The target is the YiiD C-terminal domain-containing protein from Sulfuricurvum.

Target sequence: MQRLFPDLVGKVIPVLRDSQIKFKKPTTDTIHAIATISDEETETFKTGLDKKGRAMIGVDVELRDESEVVVCIGRFTWFVQVLNV

Starting minibinder sequence: MTLEETIKNLDEYFKEVAEEFGSEIFELFPEAILARKIEIEFEDENEEDYERHRKEIIILAILSIALIMNIINS

Predicted starting complex, target first:
């Protein structure tokens, strides 16, 4: 993590609170990943971080094959705390 | 930077980190126990490719937190 997010190591602490993953189909050699957060969840998250220095947020994720067929779906729920705030 | 660009950059960086550290990325998160539990559950659904599913879950988790970090920086 420290090499992946050097600017954030001293600023935020993310905790994965929940994960729900379902593999729908066997995957092929080539897949790509998609992650989305609704605008509403984004604003709620930003507000909580700004006002309380901590917030929860869910991220919807998918894996798709080369034909754009969804082969895996999931949702990660993160809890984020800002240090020094 | 767009979400698609953020995903692409982290995918390349994740490959480099995974080659160097393997699964150590999650050692800094208390949720490592949760990730281990999830891998066991999904093994029952797709026994043939356990290690691939584990890597895919780790990549998706890293992508999800990268998206969150992009929001924080925007």
């Amino acid at each position: 993590m420290q090499r992946l997010f050097p600017d954030l190591v001293g600023k935020v602490i993310p905790v994965l609170r929940d994960s729900q993953i379902k593999f729908k189909k066997p995957t092929t050699d080539t897949i790509h990943a998609i992650a989305t957060i609704s605008d509403e969840e984004t604003e709620t998250f930003k507000t909580g971080l700004d006002k309380k220095g901590r917030a929860m947020i869910g991220v919807d994720v998918e894996l798709r094959d080369e034909s754009e067929v969804v082969v895996c779906i999931g949702r990660f729920t993160w809890f984020v705390q800002v240090l020094n705030v | 930077m767009t979400l698609e660009e953020t995903i692409k950059n982290l995918d390349e960086y994740f490959k480099e980190v995974a080659e160097e550290f393997g699964s150590e990325i999650f050692e800094l998160f208390p949720e490592a126990i949760l990730a281990r539990k999830i891998e066991i559950e999904f093994e029952d659904e797709n026994e043939e490719d356990y290690e691939r599913h584990r890597k895919e879950i780790i990549i998706l988790a890293i992508l999800s937190i990268a998206l969150i970090m992009n929001i924080i920086n925007s």

All structures and outcomes described here are computed predictions, and binding has not been measured.

The first variant carries the binder swaps K8L/F42L, and its predicted binding is far stronger. Binder K8 has no stable partner, whereas L8 rests against target T30. Loop residue 42 leaves target F23 for K25 and P26. The binder also shifts, and its M1 and L3 form backbone hydrogen bonds with target I37 and A35. This strand pairing may explain much of the gain, although neither swap can be credited alone. The variant becomes the working design, the basis for further swaps and comparisons.

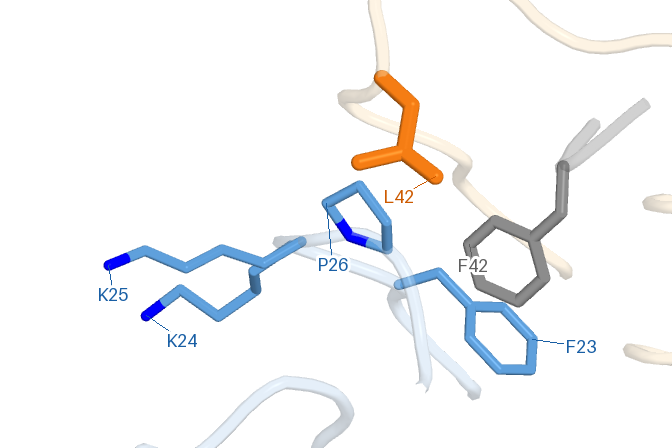
F42L with the old binder overlaid on the new pose, showing the old side chain in gray, the new one in orange and target F23, K24, K25 and P26 in blue. Dashes in these pictures mark polar contacts in a single prediction; the description keeps to bonds found in a majority of the models.

With E39F/L63W, predicted affinity falls. Binder E39, in the second strand, pairs its backbone with target I21 and F23 and lies against K22, while F39 keeps none of these contacts. The salt bridge from binder E41 to target K22 also disappears. In the fourth helix, W63 meets the same target residues as leucine, A33, I34 and A35, so the disrupted strand is the more visible explanation. Neither swap is kept.

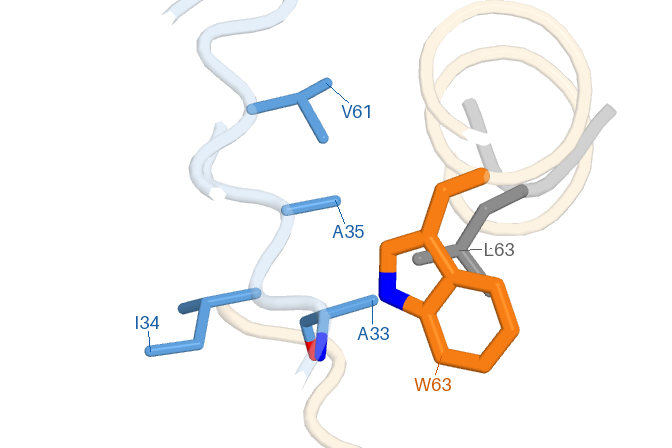
L63W beside target A33, I34, A35 and V61.

E41K/A61N is predicted to impair binding severely. In the working design, E41 forms a salt bridge with target K22 and a backbone bond with F23, while binder A61 sits against target F76. The variant cannot be placed reliably, so its contacts are unknown. Lysine might repel target K22, and asparagine would bring a larger, polar group to an aromatic surface. The pair is dropped.

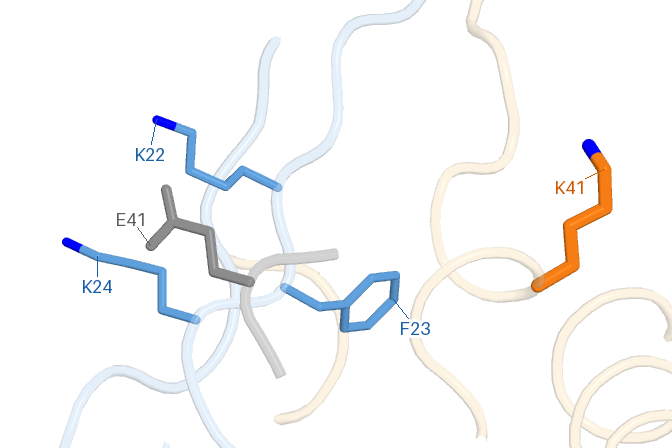
E41K near target K22, F23 and K24, with the variant superimposed on the earlier pose.

F29L/N73F leaves predicted binding about the same. Binder loop residue 29 touches target W78 as either phenylalanine or leucine, suggesting that a ring is unnecessary there. Near the binder's C terminus, N73 only grazes target D7, whereas F73 reaches target L8. That gain may be offset as binder I57 and I72 lose target F76 and V12, respectively. The working design is unchanged.

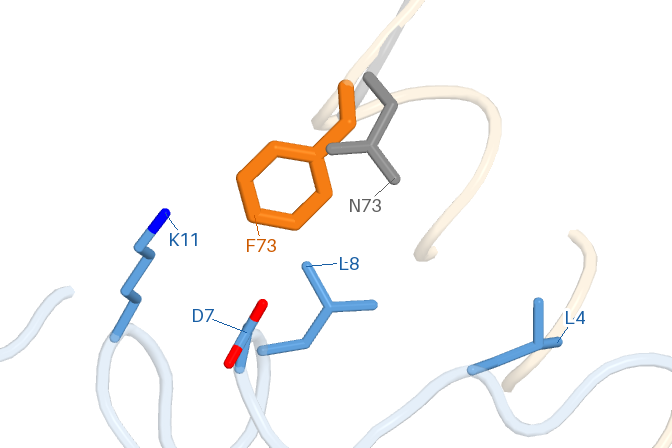
N73F among target L4, D7, L8 and K11.

The T6E/F21Y variant is expected to be a weaker binder. T6, in the binder's first strand, lies against target H32 and hydrogen-bonds to it, while E6 finds no lasting partner. In the first helix, residue 21 keeps target F5 but trades M1 for L4. The binder moves, and its backbone bonds to target A33, A35 and I37 are lost. Threonine favors strands and may help hold this pairing, though the tyrosine could also contribute. Both swaps are set aside.

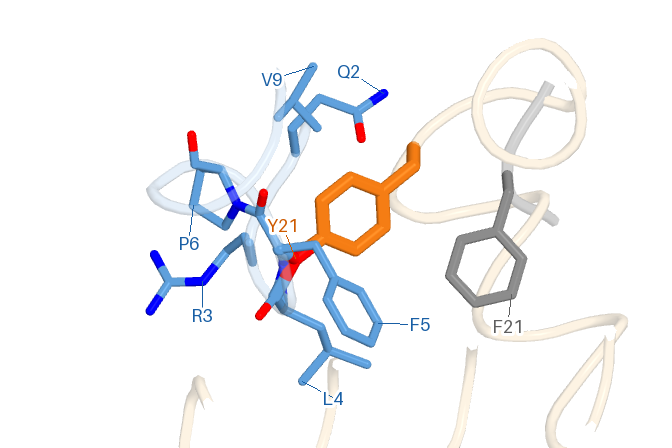
F21Y near target R3, L4, F5 and P6, with the old binder overlaid on the new pose.

For E56T/A61D, both in the fourth helix, predicted binding is weaker. Binder E56 spans target F23, T27, I31 and L63 and hydrogen-bonds to T27, but the shorter threonine reaches only F23 and L63. Binder D61 merely brushes target L16, F76 and W78, where alanine fits against F76. Reduced reach and a charge beside hydrophobic residues are both plausible costs, and the variant is not retained.

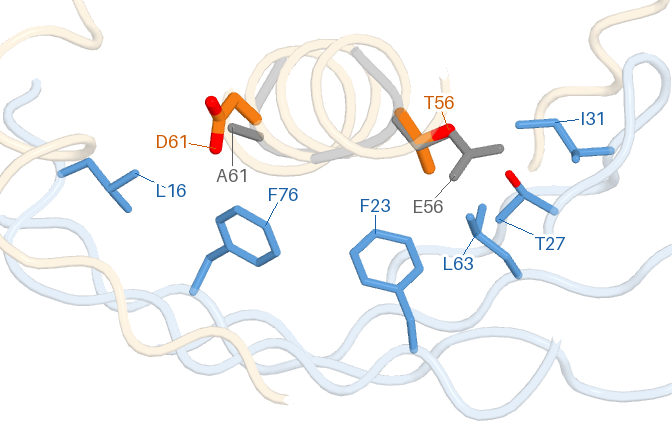
E56T/A61D with target L16, F23, T27, I31, L63 and F76.

After the swaps F21H/E24R, predicted affinity falls. Binder F21 contacts target M1 and F5, and binder E24 lightly touches target V9, but neither replacement has a steady partner. The binder settles differently, gaining contacts between its fourth helix and target M1, F5 and L8 while losing backbone bonds to target A35 and I37. The more polar histidine may anchor the first helix less well. The working design stays as it is.

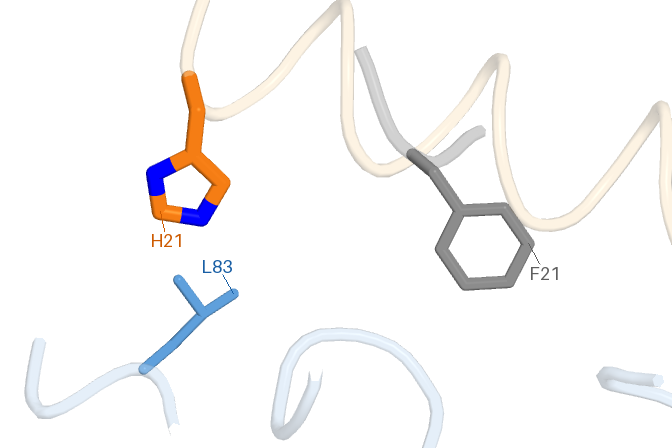
F21H and target L83, with the old binder overlaid on the new pose.

L3Y/E41Y has little effect on predicted affinity. Binder residue 3 keeps its bond to target A35, which runs through the backbone and need not depend on the side chain. Binder Y41 gives up the salt bridge to target K22 and the backbone bond to F23. These contacts therefore seem dispensable here, which suggests that their loss alone does not explain the E41K/A61N result. Neither swap is carried forward.

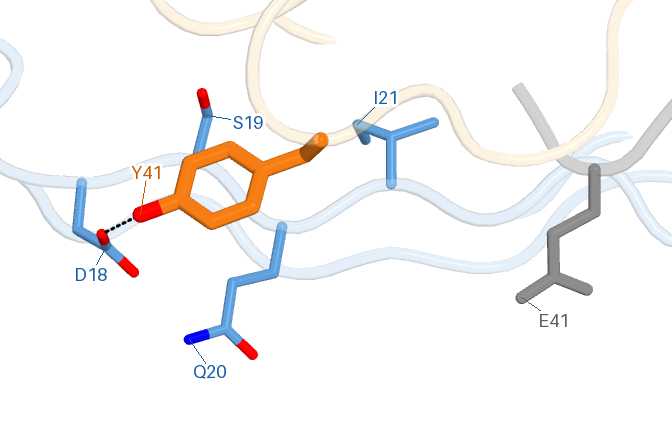
E41Y with target D18, S19, Q20 and I21, the old binder being overlaid on the new pose.

L10Q/Y13W, in the first helix, makes predicted binding much weaker. Binder L10 only skims target I31, binder Y13 has no regular target contact, and neither new residue engages the target. The pose nevertheless changes, and the first strand loses contacts with target I34, A35 and I37. The swapped residues' own contacts do not explain this, although disturbed packing within the binder could. The variant is discarded.

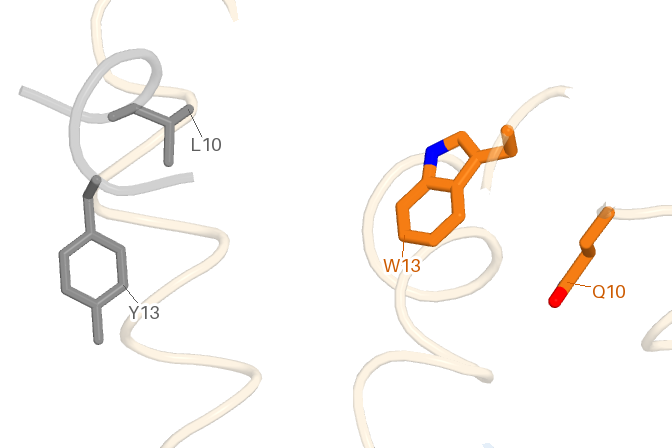
L10Q/Y13W with the old binder overlaid on the new pose and no target residue near enough to draw.

The variant I33L/L34F is expected to bind about as well as the working design. Both positions lie in the third helix and still lean on target L16, but their backbone hydrogen bonds to target S19 are lost. This patch appears to accept different hydrophobic shapes without rewarding the change, and the binder keeps I33 and L34.

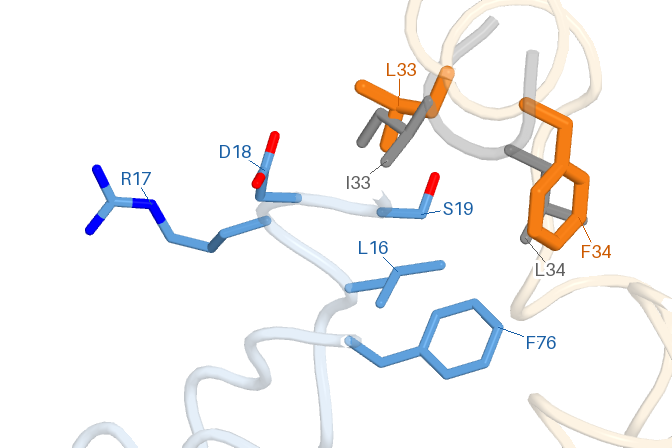
I33L/L34F alongside target L16, R17, D18, S19 and F76.

L60Y/L63M is predicted to impair binding. Binder L60 occupies a hydrophobic patch formed by target A33, V61, L63 and F76. Tyrosine loses A33 but extends to target C72 and I73, hydrogen-bonding to their backbone, while binder M63 keeps leucine's partners. Binder I7 and E56 both lose side-chain contact with target I31. The rigid ring may fit only at the expense of neighboring packing, so added hydrogen bonds need not mean a gain. The swaps are not adopted.

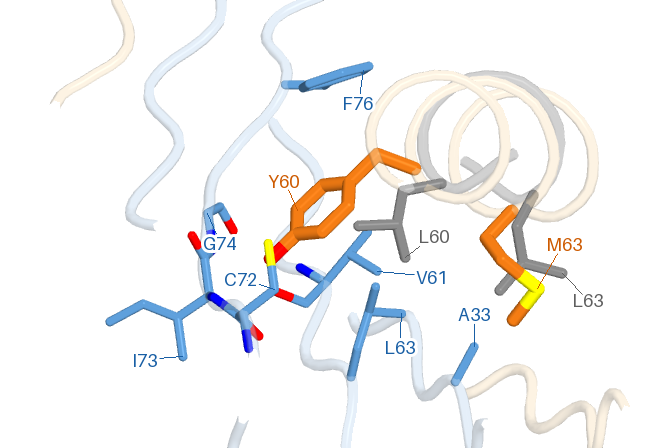
L60Y/L63M with target A33, V61, L63, C72, I73 and F76.

With I7E/E20Y, predicted binding is weaker. Binder I7 both pairs its backbone with target I31 and nestles against it. Glutamate preserves the backbone bond but lies against target T30 instead, and binder T6 loses its hydrogen bond to target H32. Binder Y20 lacks the faint contact that E20 makes with target M1. Although binder L8 now engages target I31, this may not replace a hydrophobic, strand-favoring isoleucine. The working design stands.

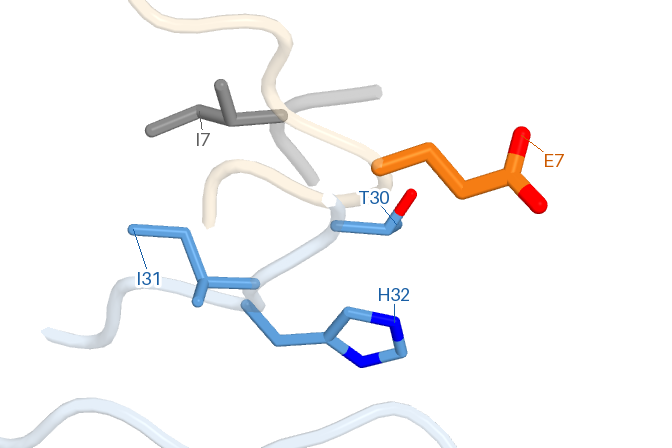
I7E next to target T30, I31 and H32, with the old binder overlaid on the new pose.

For F21M/L60Q, predicted affinity falls sharply. Binder M21 loses target M1 and F5. Binder Q60 retains target V61, L63 and F76 and bonds to the backbone of G74, but loses A33 and places an amide among hydrophobic side chains. The binder shifts and its backbone bonds to target A35 and I37 break, as in the variants containing F21Y and F21H. Either swap could be responsible, and neither is kept.

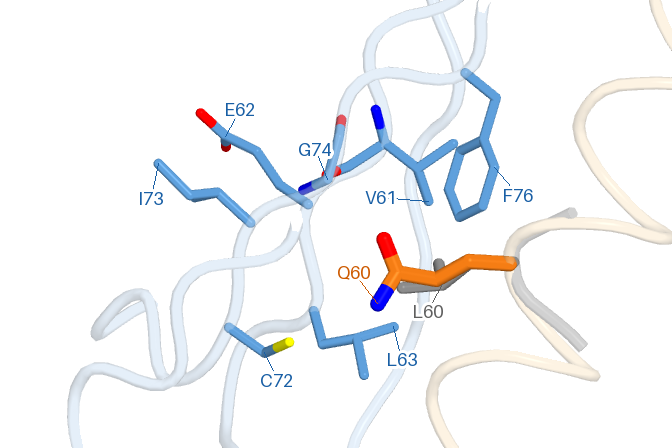
L60Q among target V61, L63, C72, G74 and F76.

I38V/I68Y is predicted to impair binding greatly. In the working design, I38 of the second strand rests on target F23, and I68 of the fourth helix fits among target F45, I57, V59 and W78. No dependable placement emerges for the variant, so its contacts cannot be compared. Tyrosine may be too bulky and polar for that hydrophobic pocket, and the smaller valine may cover target F23 less well. Both isoleucines stay.

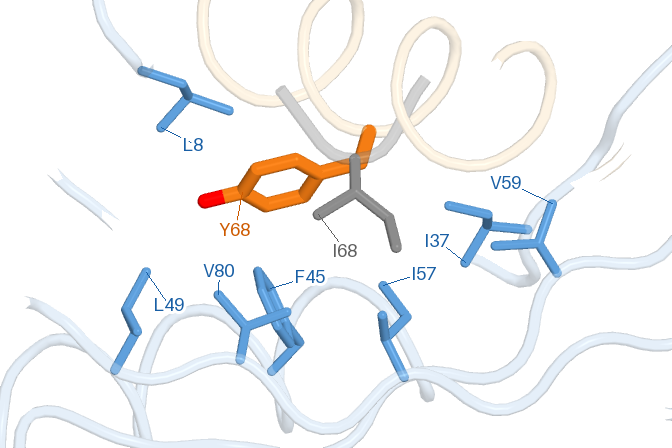
I68Y with target I37, F45, L49, I57, V59 and V80.

E56D/L60N is expected to give a much weaker binder. Aspartate, one carbon shorter than glutamate, keeps target F23 and L63 but no longer reaches T27 or I31. Binder N60 touches only target V61 and F76, and farther away binder F29 loses target W78. The pattern suggests a need for length at position 56 and nonpolar character at position 60. The pair is left behind.

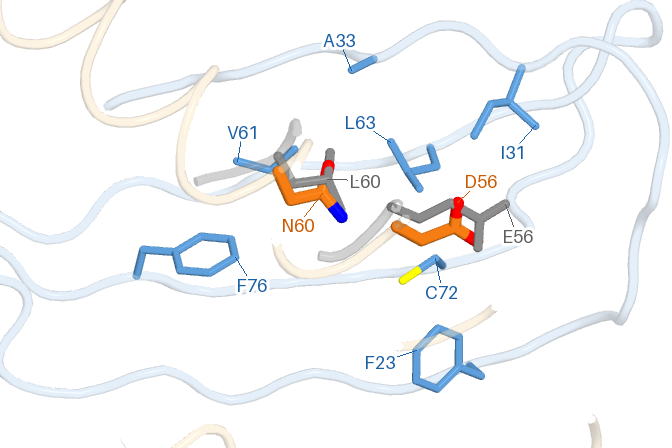
E56D/L60N with target F23, I31, A33, V61, L63 and F76.

With E4R/L60M, predicted affinity rises. In the first strand, E4 forms a salt bridge with target R64. R4 pairs with target E68 instead, keeps I34 and adds H32, despite lying near the like charge of R64. Binder M60 gives up target A33 but gains I21 and C72 while retaining V61, L63 and F76. A flexible, nonpolar chain plausibly fills this patch well, though its contribution cannot be separated from that of arginine. Both swaps enter the working design.

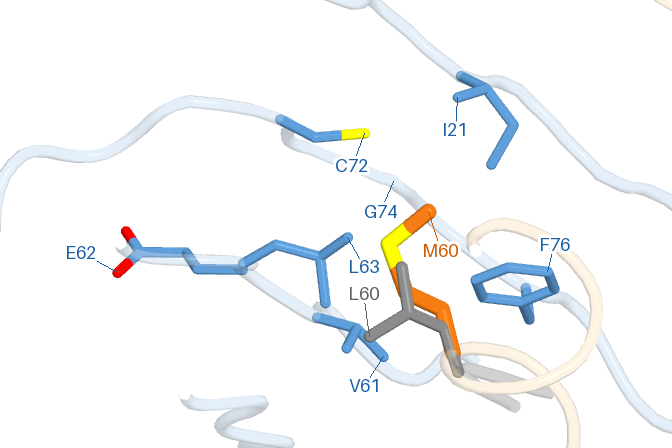
L60M among target I21, V61, L63, C72 and F76.

I65L/A66L, in the fourth helix, is predicted to improve binding. Binder L65 keeps target P14 and W78 but lets go of F5. Binder A66 only grazes target L4 and F5, and L66 has no consistent partner. The gains lie elsewhere: binder L28 meets target F5, binder L63 meets target A35, and binder R52 hydrogen-bonds to the backbone of target D29. Meanwhile, binder F21 loses target R3 and P6. The new leucines' own contacts do not account for the result, but they may adjust how the helix sits within the binder. Both are carried forward.

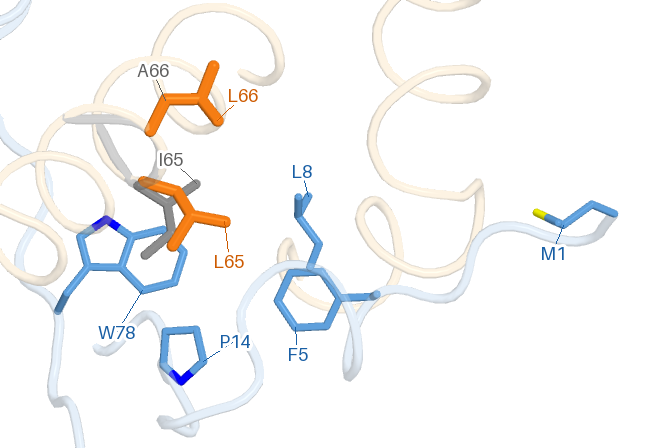
I65L/A66L near target M1, F5, L8, P14 and W78.

After R36A/E39T, predicted binding is far weaker. Binder R36, in the third helix, forms a salt bridge with target D18, whereas alanine touches target L16. Binder T39 pairs its backbone with target S19 and I21 in place of I21 and F23, so the second strand slips in register. The pose changes, and the first strand loses its bonds to target A35 and I37. New contacts with target F5 and F23 apparently do not compensate. Either swap could start the slip, and neither is retained.

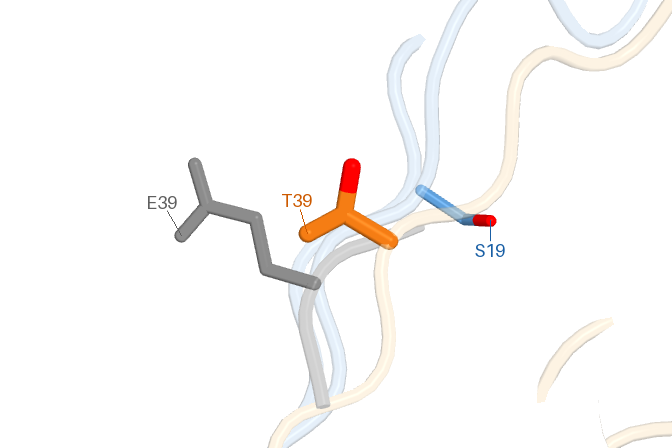
E39T and target S19, with the old binder overlaid on the new pose.

The best design overall carries E4R/K8L/F42L/L60M/I65L/A66L. Its interface is modelled with confidence, and its predicted binding is far stronger than that of the starting minibinder.

Final sequence: MTLRETILNLDEYFKEVAEEFGSEIFELFPEAILARKIEIELEDENEEDYERHRKEIIIMAILSLLLIMNIINS

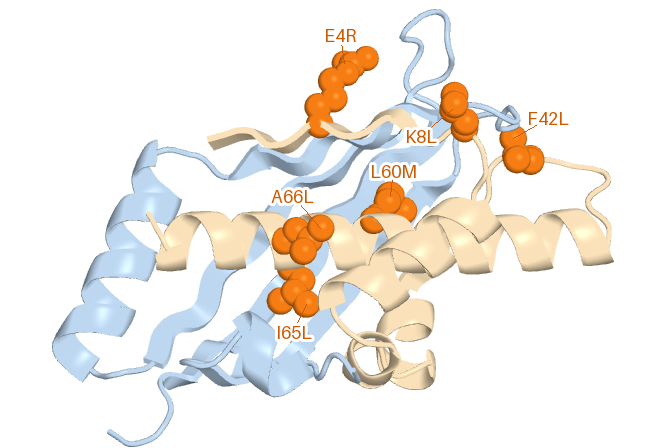
The whole final complex, with the target in pale blue, the binder in pale orange and the side chains that differ from the start as orange spheres.

The predictions favor a binder that pairs a strand with each of two target strands and lays a hydrophobic helix across the sheet. Binder residues 1, 3, 5 and 7 bond to the backbone of target I37, A35, A33 and I31, and binder residues 37 and 39 pair with target I21 and F23. Loss of the first pairing repeatedly accompanies weaker predicted binding. The favored side chains around these strands are threonine at 6 for target H32, hydrophobic residues at 7 and 8 for target I31 and T30, arginines at 4 and 36 for target E68 and D18, glutamate at 39 beside target K22, and leucine at 42 against target K25 and P26.

On the fourth helix, the predictions favor a glutamate at 56 that can reach target T27, a flexible nonpolar residue at 60 against target V61, L63 and F76, a small one at 61, and aliphatic residues at 65 and 68 around target W78. They disfavor variants with polar groups at 60 or 61, shorter residues at 56, tyrosine at 68, glutamate at 6 or 7, or replacements for binder F21, E39 or the L10 and Y13 pair. Binder positions 3, 29, 33, 34 and 73 appear more tolerant. Because all swaps come in pairs, each preference at a single position remains an inference.